The target is an HPt domain-containing protein from Nitrososphaeria: MSDEFLKVATQEINDELSSITKILDSCKNDIDVSKNSDKIEQHMHKIKGLAPMMGKENVGNLAKTLDSVLKKIVSGYRVDGFYEPLSISIKQMTIAMEKTHDLGEVQVQISDIASKITD

The starting antibody Fv, numbered sequentially along each chain, is: VH: QVQLVQSGAEVKKPGSSVKVSCKASGGPFSDFRFSWVRQAPGQGLEYLGWIQLFQGKQKYNEKFKGRVTITADKSTSTAYMELSSLRSEDTAVYYCARGRRGIRLYSPIFKYWGQGTMVTVSS VL: DVVMTQSPLSLPVTLGQPASISCRSSQSVVDDDGYIELYWFQQRPGQSPRRLIYKNSNRASGVPDRFSGSGSGTDFTLKISRVEAEDVGVYYCMQSLSGPVTFGQGTKLEIK

Modelled complex:
């Protein structure tokens, strides 16, 4: 994979994370996340697709799990207790794009939420 | 226990409007999506739209664009569906429906149904 | 809109025999993560619809184990292993993945 492709893809993922961060800075709770869920999901969906191509499997896995919850919220589910773990996850993913960083704890937390949003 | 109790049957003339009510109990009214579905005699189920107060949103099936209005009154825990410019093809039973509440989740997928309201449109 | 097509539309069945209802969607109702947004409803004569199967293969509370759902992609099946008199009614599939919620035309199950 060329250095130019990796540089462009890394910048694109960082731009998507920054966009989500800006949205979350205007949010106070799960209701606000729900109101902005279309935009957040669109950004998350791109991270889910790009991060594995960069060898950032942990970022990709977390984005996949976050995206699955966000798609439920977009479809009209209300999910309690998602705002804080989402906010933490975005911060942790941003760090993991710059250097080796363990996402295991937030991944478990988000996976637990995702497993409990079935009808 | 969850109950959705709808208003009584209506007989309407073409060109008029009908407003069906759905009074909900068994959970915080503002926390759920309330959906409307109709069924013409001998026919299948047809989705009309929904309202959910926690997002301040409503959405309508484009087939009924301009003719369907869905509202809610939090103080009486009642959702409403109004269909205007009635035609004979609008003769149907109209249902409201709500999802279930889990520990962490409020689902929009229909679990609880009202008893239905027959609306007959005839000249 | 996603078109849901049921087959057959009328299903006469002898008591105690199996019944099978097909539902086909005009596009996949399986999300990126493999979750199937396909539901089955039962409507007994004179009653409101009742949720029977959710997420393709999960029986709703109180639904007998003779009911099962299967399928993937665009092709789904509701099976009743042994039809009982109380199973008379109309069965609908429904998708909730894309666009407005859409239902199949219904399959009327009758005892012959």
């Amino acid at each position: 994979m060329s250095d130019e492709f990796l540089k462009v893809a890394t910048q694109e993922i960082n731009d998507e994370l920054s966009s989500i961060t800006k949205i979350l800075d205007s949010c106070k709770n799960d209701i606000d996340v729900s109101k902005n869920s279309d935009k957040i999901e669109q950004h998350m969906h791109k991270i889910k697709g790009l991060a594995p191509m960069m060898g950032k499997e942990n970022v990709g896995n977390l984005a996949k799990t976050l995206d699955s919850v966000l798609k439920k919220i977009v479809s009209g589910y209300r999910v309690d207790g998602f705002y804080e773990p989402l906010s933490i996850s975005i911060k942790q993913m941003t760090i993991a794009m710059e250097k080796t960083h363990d996402l295991g704890e937030v991944q478990v937390q988000i996976s637990d939420i995702a497993s409990k949003i079935t009808d | 226990q969850v109950q959705l109790v709808q208003s009584g049957a209506e007989v309407k003339k073409p060109g008029s409007s009908v407003k069906v009510s759905c009074k909900a109990s068994g959970g915080p009214f503002s926390d759920f999506r309330f959906s409307w579905v109709r069924q013409a005699p001998g026919q299948g189920l047809e989705y009309l739209g929904w309202i959910q107060l926690f997002q301040g949103k409503q959405k309508y099936n484009e087939k009924f664009k301009g003719r369907v209005t869905i509202t809610a009154d939090k103080s009486t825990s009642t959702a409403y569906m109004e269909l205007s410019s009635l035609r004979s093809e609008d003769t149907a039973v109209y249902y409201c429906a709500r999802g279930r509440r889990g520990i962490r989740l409020y689902s929009p997928i229909f679990k609880y149904w009202g008893q239905g309201t027959m609306v007959t449109v005839s000249s | 809109d996603v078109v849901m097509t049921q087959s057959p539309l009328s299903l006469p069945v002898t008591l105690g025999q199996p019944a099978s209802i097909s539902c086909r969607s005009s596009q996949s109702v399986v999300d990126d993560d493999g979750y199937i947004e396909l539901y089955w409803f039962q409507q007994r004569p004179g009653q409101s619809p009742r949720r029977l199967i959710y997420k393709n293969s999960n029986r709703a509370s109180g639904v007998p184990d003779r009911f099962s759902g299967s399928g993937s992609g665009t092709d789904f099946t509701l099976k009743i292993s042994r039809v009982e008199a109380e199973d008379v009614g109309v069965y609908y599939c429904m998708q909730s993945l894309s666009g407005p919620v859409t239902f199949g035309q219904g399959t009327k199950l009758e005892i012959k």

All structures and binding effects here are computed predictions, not measurements.

Does a variant with heavy-chain R33S and Y106F bind better or worse than the starting design?

Prediction: Worse; binding drops. In the starting design, heavy-chain Arg33 hydrogen-bonds to the backbone of target Ser75, while heavy-chain Tyr106 rests against target Arg78 and pairs with its backbone. The variant cannot be placed reliably on the target, and this trial does not separate the two replacements. The starting design remains the incumbent.

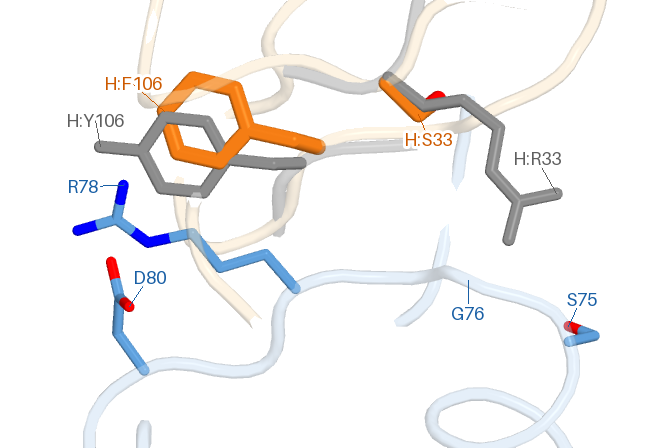
Heavy-chain R33S and Y106F near target Ser75, Gly76, Arg78 and Asp80, with old side chains gray, new ones orange and target residues blue. Throughout, dashed lines are the polar contacts of just the one model drawn; the text goes by what most predictions agree on, which may be fewer bonds.

Does heavy-chain Q52G outperform the incumbent at binding?

Prediction: No, it underperforms. Gln52, in CDR-H2, only grazes target Gly76, yet with glycine the binding arrangement becomes uncertain. So faint a contact hardly explains the loss, though glycine may loosen the loop.

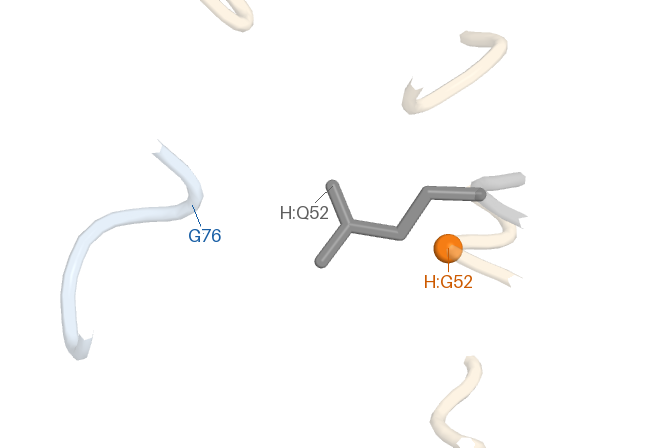
Heavy-chain Q52G beside target Gly76.

Would heavy-chain Q55N and I103N make the binder better?

Prediction: Probably, yes, and by a large margin. In CDR-H2, Gln55 leans on target Ser34 and hydrogen-bonds to both its side chain and its backbone. The shorter Asn55 keeps the side-chain bond and settles against target Lys35. Nearby, heavy-chain Lys57 now touches Lys35 and bonds to the backbones of both target residues, while heavy-chain Arg104 loses contact with target Ile113.

Position 103, in CDR-H3, has no stable contact before or after. A closer CDR-H2 fit may explain the gain, but this trial isolates neither replacement. Both pass into the new incumbent.

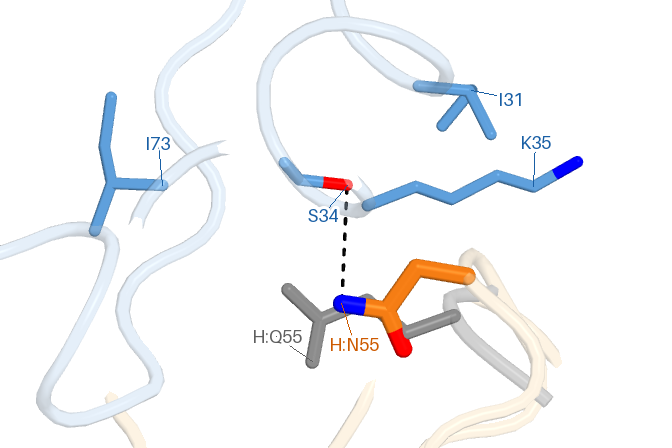
Heavy-chain Q55N with target Ile31, Ser34, Lys35 and Ile73.

What is the binding outcome of heavy-chain R33I?

Prediction: A large reduction. Isoleucine's nonpolar side chain cannot donate the hydrogen bond that Arg33, in CDR-H1, makes to the backbone of target Ser75. No dependable model of the complex emerges, which suggests that the arginine helps anchor the binder.

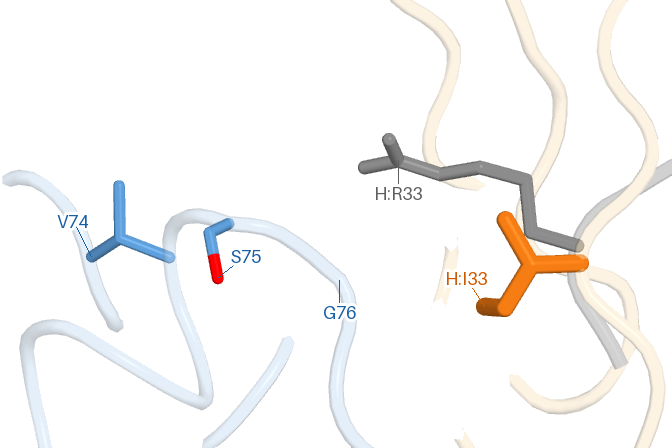
Heavy-chain R33I near target Val74, Ser75 and Gly76.

With heavy-chain Q52G and R104N, does the variant bind better or worse than the incumbent?

Prediction: Much worse; binding drops sharply. In the incumbent, Gln52 brushes target Gly76, and Arg104 in CDR-H3 lies against target Asp80, with a hydrogen bond between their backbones. The variant's contacts are too uncertain to read. Q52G is already unfavorable in the starting design, so this pair cannot show what R104N contributes.

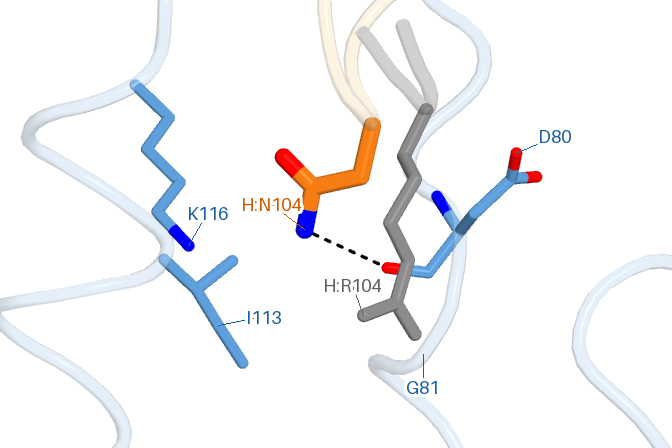
Heavy-chain R104N with target Asp80, Gly81, Ile113 and Lys116.

Does heavy-chain R104N alone outperform the incumbent?

Prediction: No, it underperforms badly. This replacement is enough to leave the binder without a reliable position on the target. Asparagine could in principle keep the backbone bond to target Asp80, so the incumbent's contacts do not settle why it costs so much.

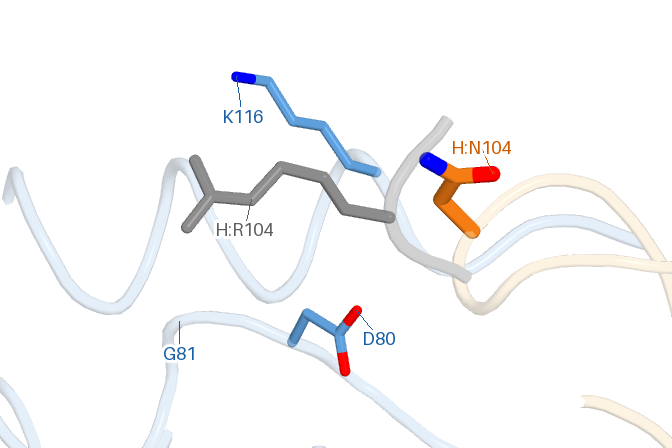
Heavy-chain R104N, overlaid on the incumbent's pose, near target Asp80, Gly81 and Lys116.

Would light-chain Y39T improve the binder?

Prediction: Probably not; it looks far worse. Tyr39, in CDR-L1, just reaches target Asp119, whereas threonine makes no lasting contact. Heavy-chain Phe54 also loses its contact with target Ile31. These changes seem small for such a drop, so the aromatic ring may be supporting the antibody's own loops.

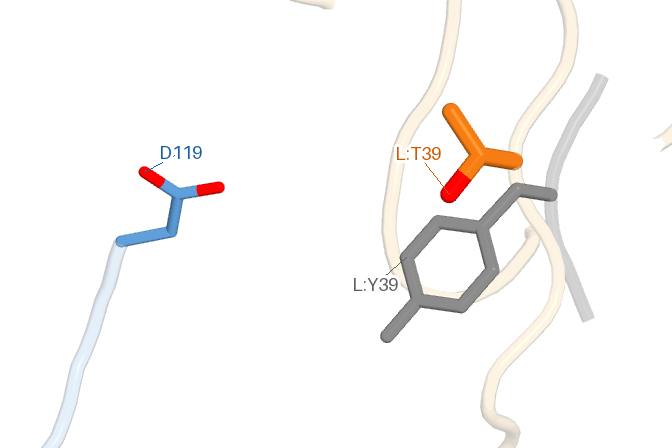
Light-chain Y39T with target Asp119.

What happens to binding with heavy-chain L105T and light-chain D32E?

Prediction: A large reduction. Heavy-chain Leu105 nestles against target Tyr77, Ile117 and Thr118, and light-chain Asp32 forms a salt bridge with target Lys71. The variant yields no trustworthy arrangement. Threonine may be too small and polar for that largely hydrophobic patch, or the longer glutamate may misplace the charge; either could be responsible.

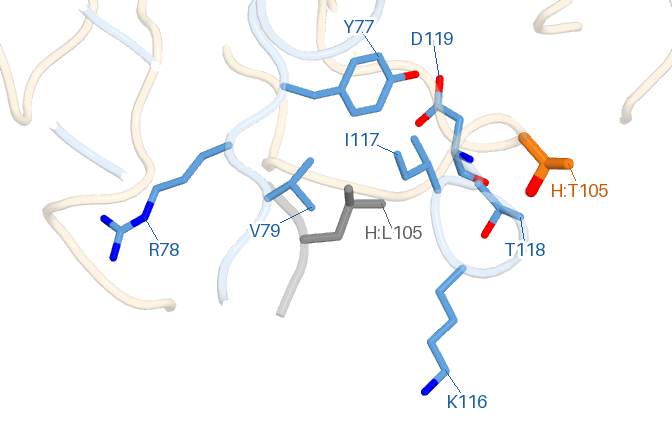
Heavy-chain L105T, overlaid on the incumbent's pose, among target residues including Tyr77, Val79, Ile117 and Thr118.

Does the variant with heavy-chain L105I and light-chain Y35N bind the target better or worse than the incumbent?

Prediction: Better; binding improves. Heavy-chain Ile105 keeps leucine's contacts with target Tyr77 and Ile117 but trades Thr118 for Val79, plausibly a better hydrophobic match. Light-chain position 35 only skims target Lys72 with either side chain.

Elsewhere, light-chain Asp31 gains a salt bridge to target Lys71, while target Asp119 loses a salt bridge with light-chain Arg51 and a backbone hydrogen bond from light-chain Tyr54. The credit cannot be divided between the replacements, and both are carried forward.

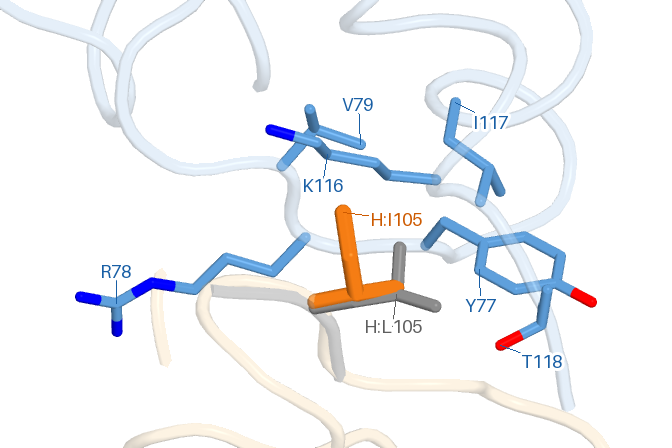
Heavy-chain L105I among target residues including Tyr77, Val79, Ile117 and Thr118.

Does heavy-chain Y106E outperform this incumbent?

Prediction: No, it falls far short. Glutamate retains tyrosine's contact and backbone pairing with target Arg78. However, hydrogen bonds disappear between heavy-chain Lys57 and the target Lys35 backbone, and between heavy-chain Ser107 and target Asp119. New contacts from heavy-chain Gln52 to target Gly76 and heavy-chain Phe54 to target Ser34 apparently do not compensate. Losing the ring, or adding negative charge near target Asp80, may unsettle CDR-H3.

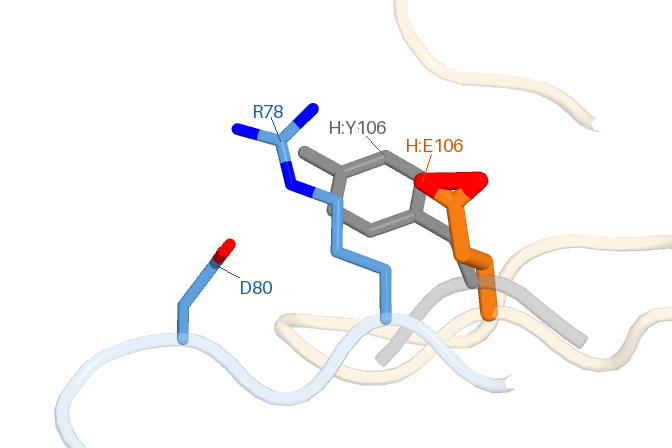
Heavy-chain Y106E beside target Arg78 and Asp80.

Would heavy-chain D31N make the binder better?

Prediction: Probably, yes. In CDR-H1, Asp31 forms a salt bridge with target Arg78; the neutral Asn31 instead hydrogen-bonds to it and lies against it. Heavy-chain Asn55 loses contact with target Lys35, and heavy-chain Arg100 loses a bond to the target Asp119 backbone. Close fit may matter more here than opposite charge. The replacement joins the incumbent.

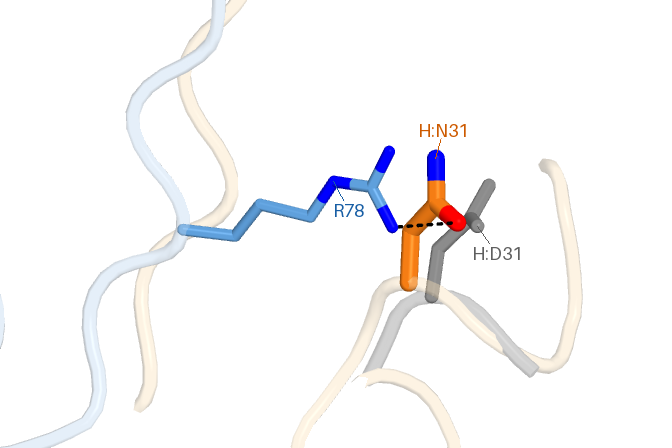
Heavy-chain D31N beside target Arg78.

What is the binding outcome of light-chain G99S?

Prediction: No meaningful shift. Neither residue at this CDR-L3 position engages the target consistently. Heavy-chain Arg100 regains its bond to the target Asp119 backbone without evident benefit, and the incumbent stays.

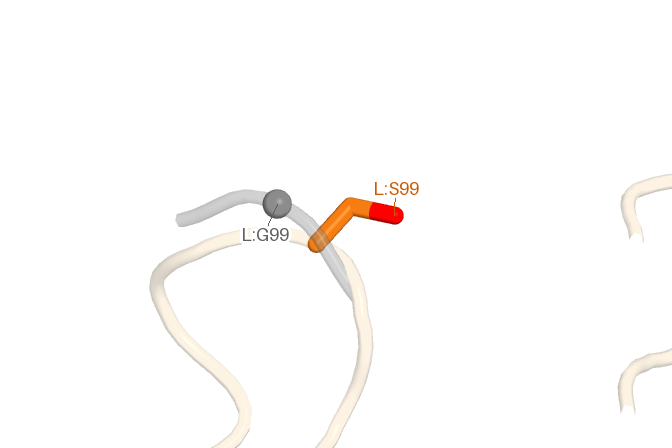
Light-chain G99S, with no target residue close enough to draw.

Does the variant with heavy-chain S30N and I109V bind better or worse than the incumbent?

Prediction: Neither, it is about the same. Position 30, in CDR-H1, has no persistent contact either way. In CDR-H3, valine touches target Asp119 as isoleucine does, so the extra carbon seems unnecessary. Neither replacement is kept.

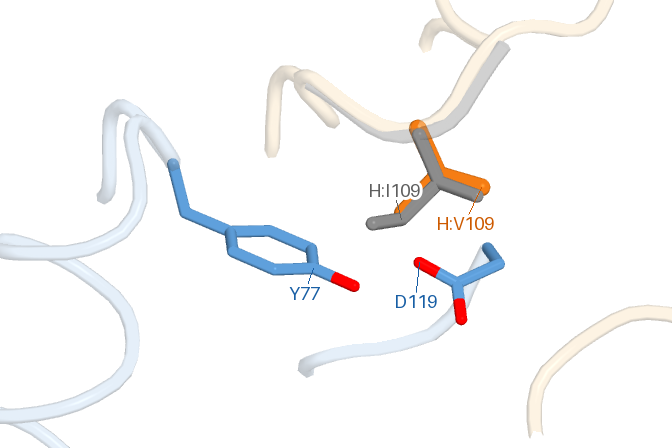
Heavy-chain I109V near target Tyr77 and Asp119.

Does heavy-chain R33K outperform the incumbent?

Prediction: No, it underperforms. Lysine preserves the positive charge but only brushes target Ser75, losing arginine's bond to that backbone. Heavy-chain Gln52 gains a bond to the target Gly76 backbone, apparently too little to compensate. Taken with the serine and isoleucine trials, this suggests that arginine's reach and hydrogen-bonding geometry matter beyond its charge.

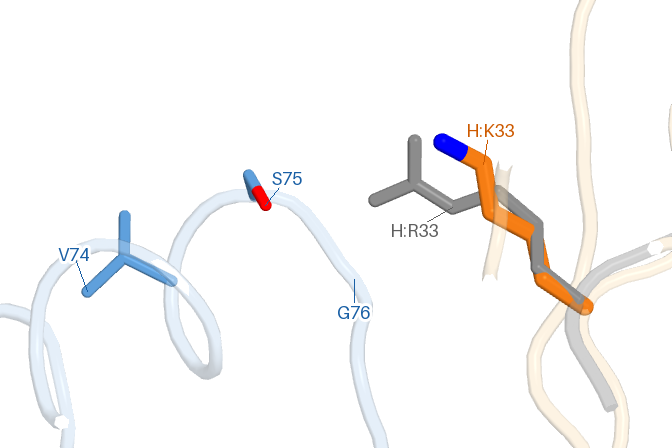
Heavy-chain R33K near target Val74, Ser75 and Gly76.

Would heavy-chain R101K and light-chain P100I improve the binder?

Prediction: Probably not; it looks unchanged. These CDR-H3 and CDR-L3 positions form no stable target contacts before or after, which may explain their tolerance. The incumbent is retained.

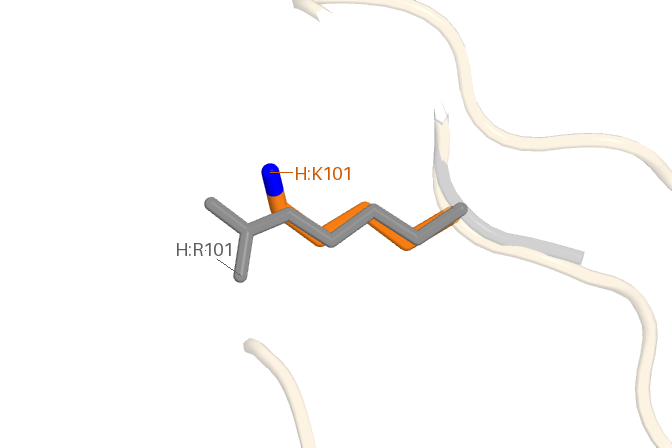
Heavy-chain R101K, with no target residue close enough to draw.

What does heavy-chain R104G do to binding?

Prediction: No meaningful shift. Glycine gives up arginine's packing and an additional hydrogen bond with target Asp80, but the bond between their backbones survives. The long, charged side chain therefore seems dispensable here. The earlier loss with asparagine may reflect its particular effect on loop shape, or the different incumbent in which it is tested. Arg104 stays.

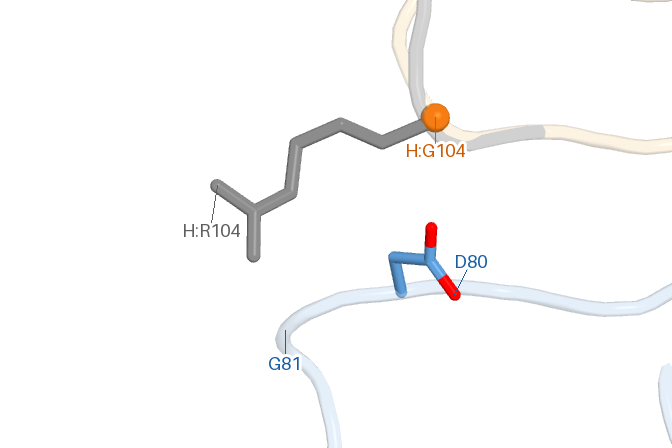
Heavy-chain R104G beside target Asp80 and Gly81.

The best design overall carries heavy-chain D31N, Q55N, I103N and L105I with light-chain Y35N. Its interface is modeled with confidence, and it is predicted to bind far better than the starting design.

Its sequence is: VH: QVQLVQSGAEVKKPGSSVKVSCKASGGPFSNFRFSWVRQAPGQGLEYLGWIQLFNGKQKYNEKFKGRVTITADKSTSTAYMELSSLRSEDTAVYYCARGRRGNRIYSPIFKYWGQGTMVTVSS VL: DVVMTQSPLSLPVTLGQPASISCRSSQSVVDDDGNIELYWFQQRPGQSPRRLIYKNSNRASGVPDRFSGSGSGTDFTLKISRVEAEDVGVYYCMQSLSGPVTFGQGTKLEIK

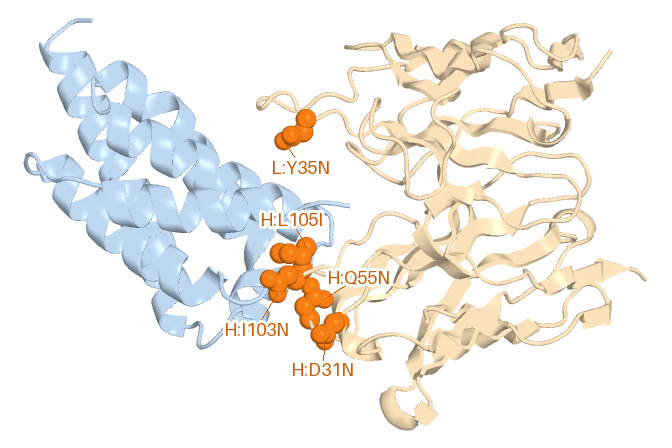
The final complex, with the target pale blue, the binder pale orange and side chains that differ from the start as orange spheres.

For this target, the predictions favor a binder that follows the stretch from Ser75 to Asp80 and hydrogen-bonds to its backbone. On the heavy chain, that means arginine at 33 for target Ser75, a neutral amide at 31 and tyrosine at 106 for target Arg78, and a backbone at 104 able to pair with target Asp80. The favored heavy chain also sets hydrophobic Ile105 against target Tyr77, Val79 and Ile117, and polar Asn55 and Lys57 by target Ser34 and Lys35, although the replacements at 55 and 105 are tested only in pairs. On the light chain, the best model keeps Tyr39 and presents aspartates at 31 to 33 toward target Lys48 and Lys71.

The predictions argue against replacing heavy-chain Arg33, even with lysine, and against glycine at 52, asparagine at 104 or glutamate at 106 on that chain, as well as threonine at light-chain 39. Positions with little target contact often tolerate change, but heavy-chain Gln52 and light-chain Tyr39 show that a residue can scarcely touch the target and still matter to predicted binding.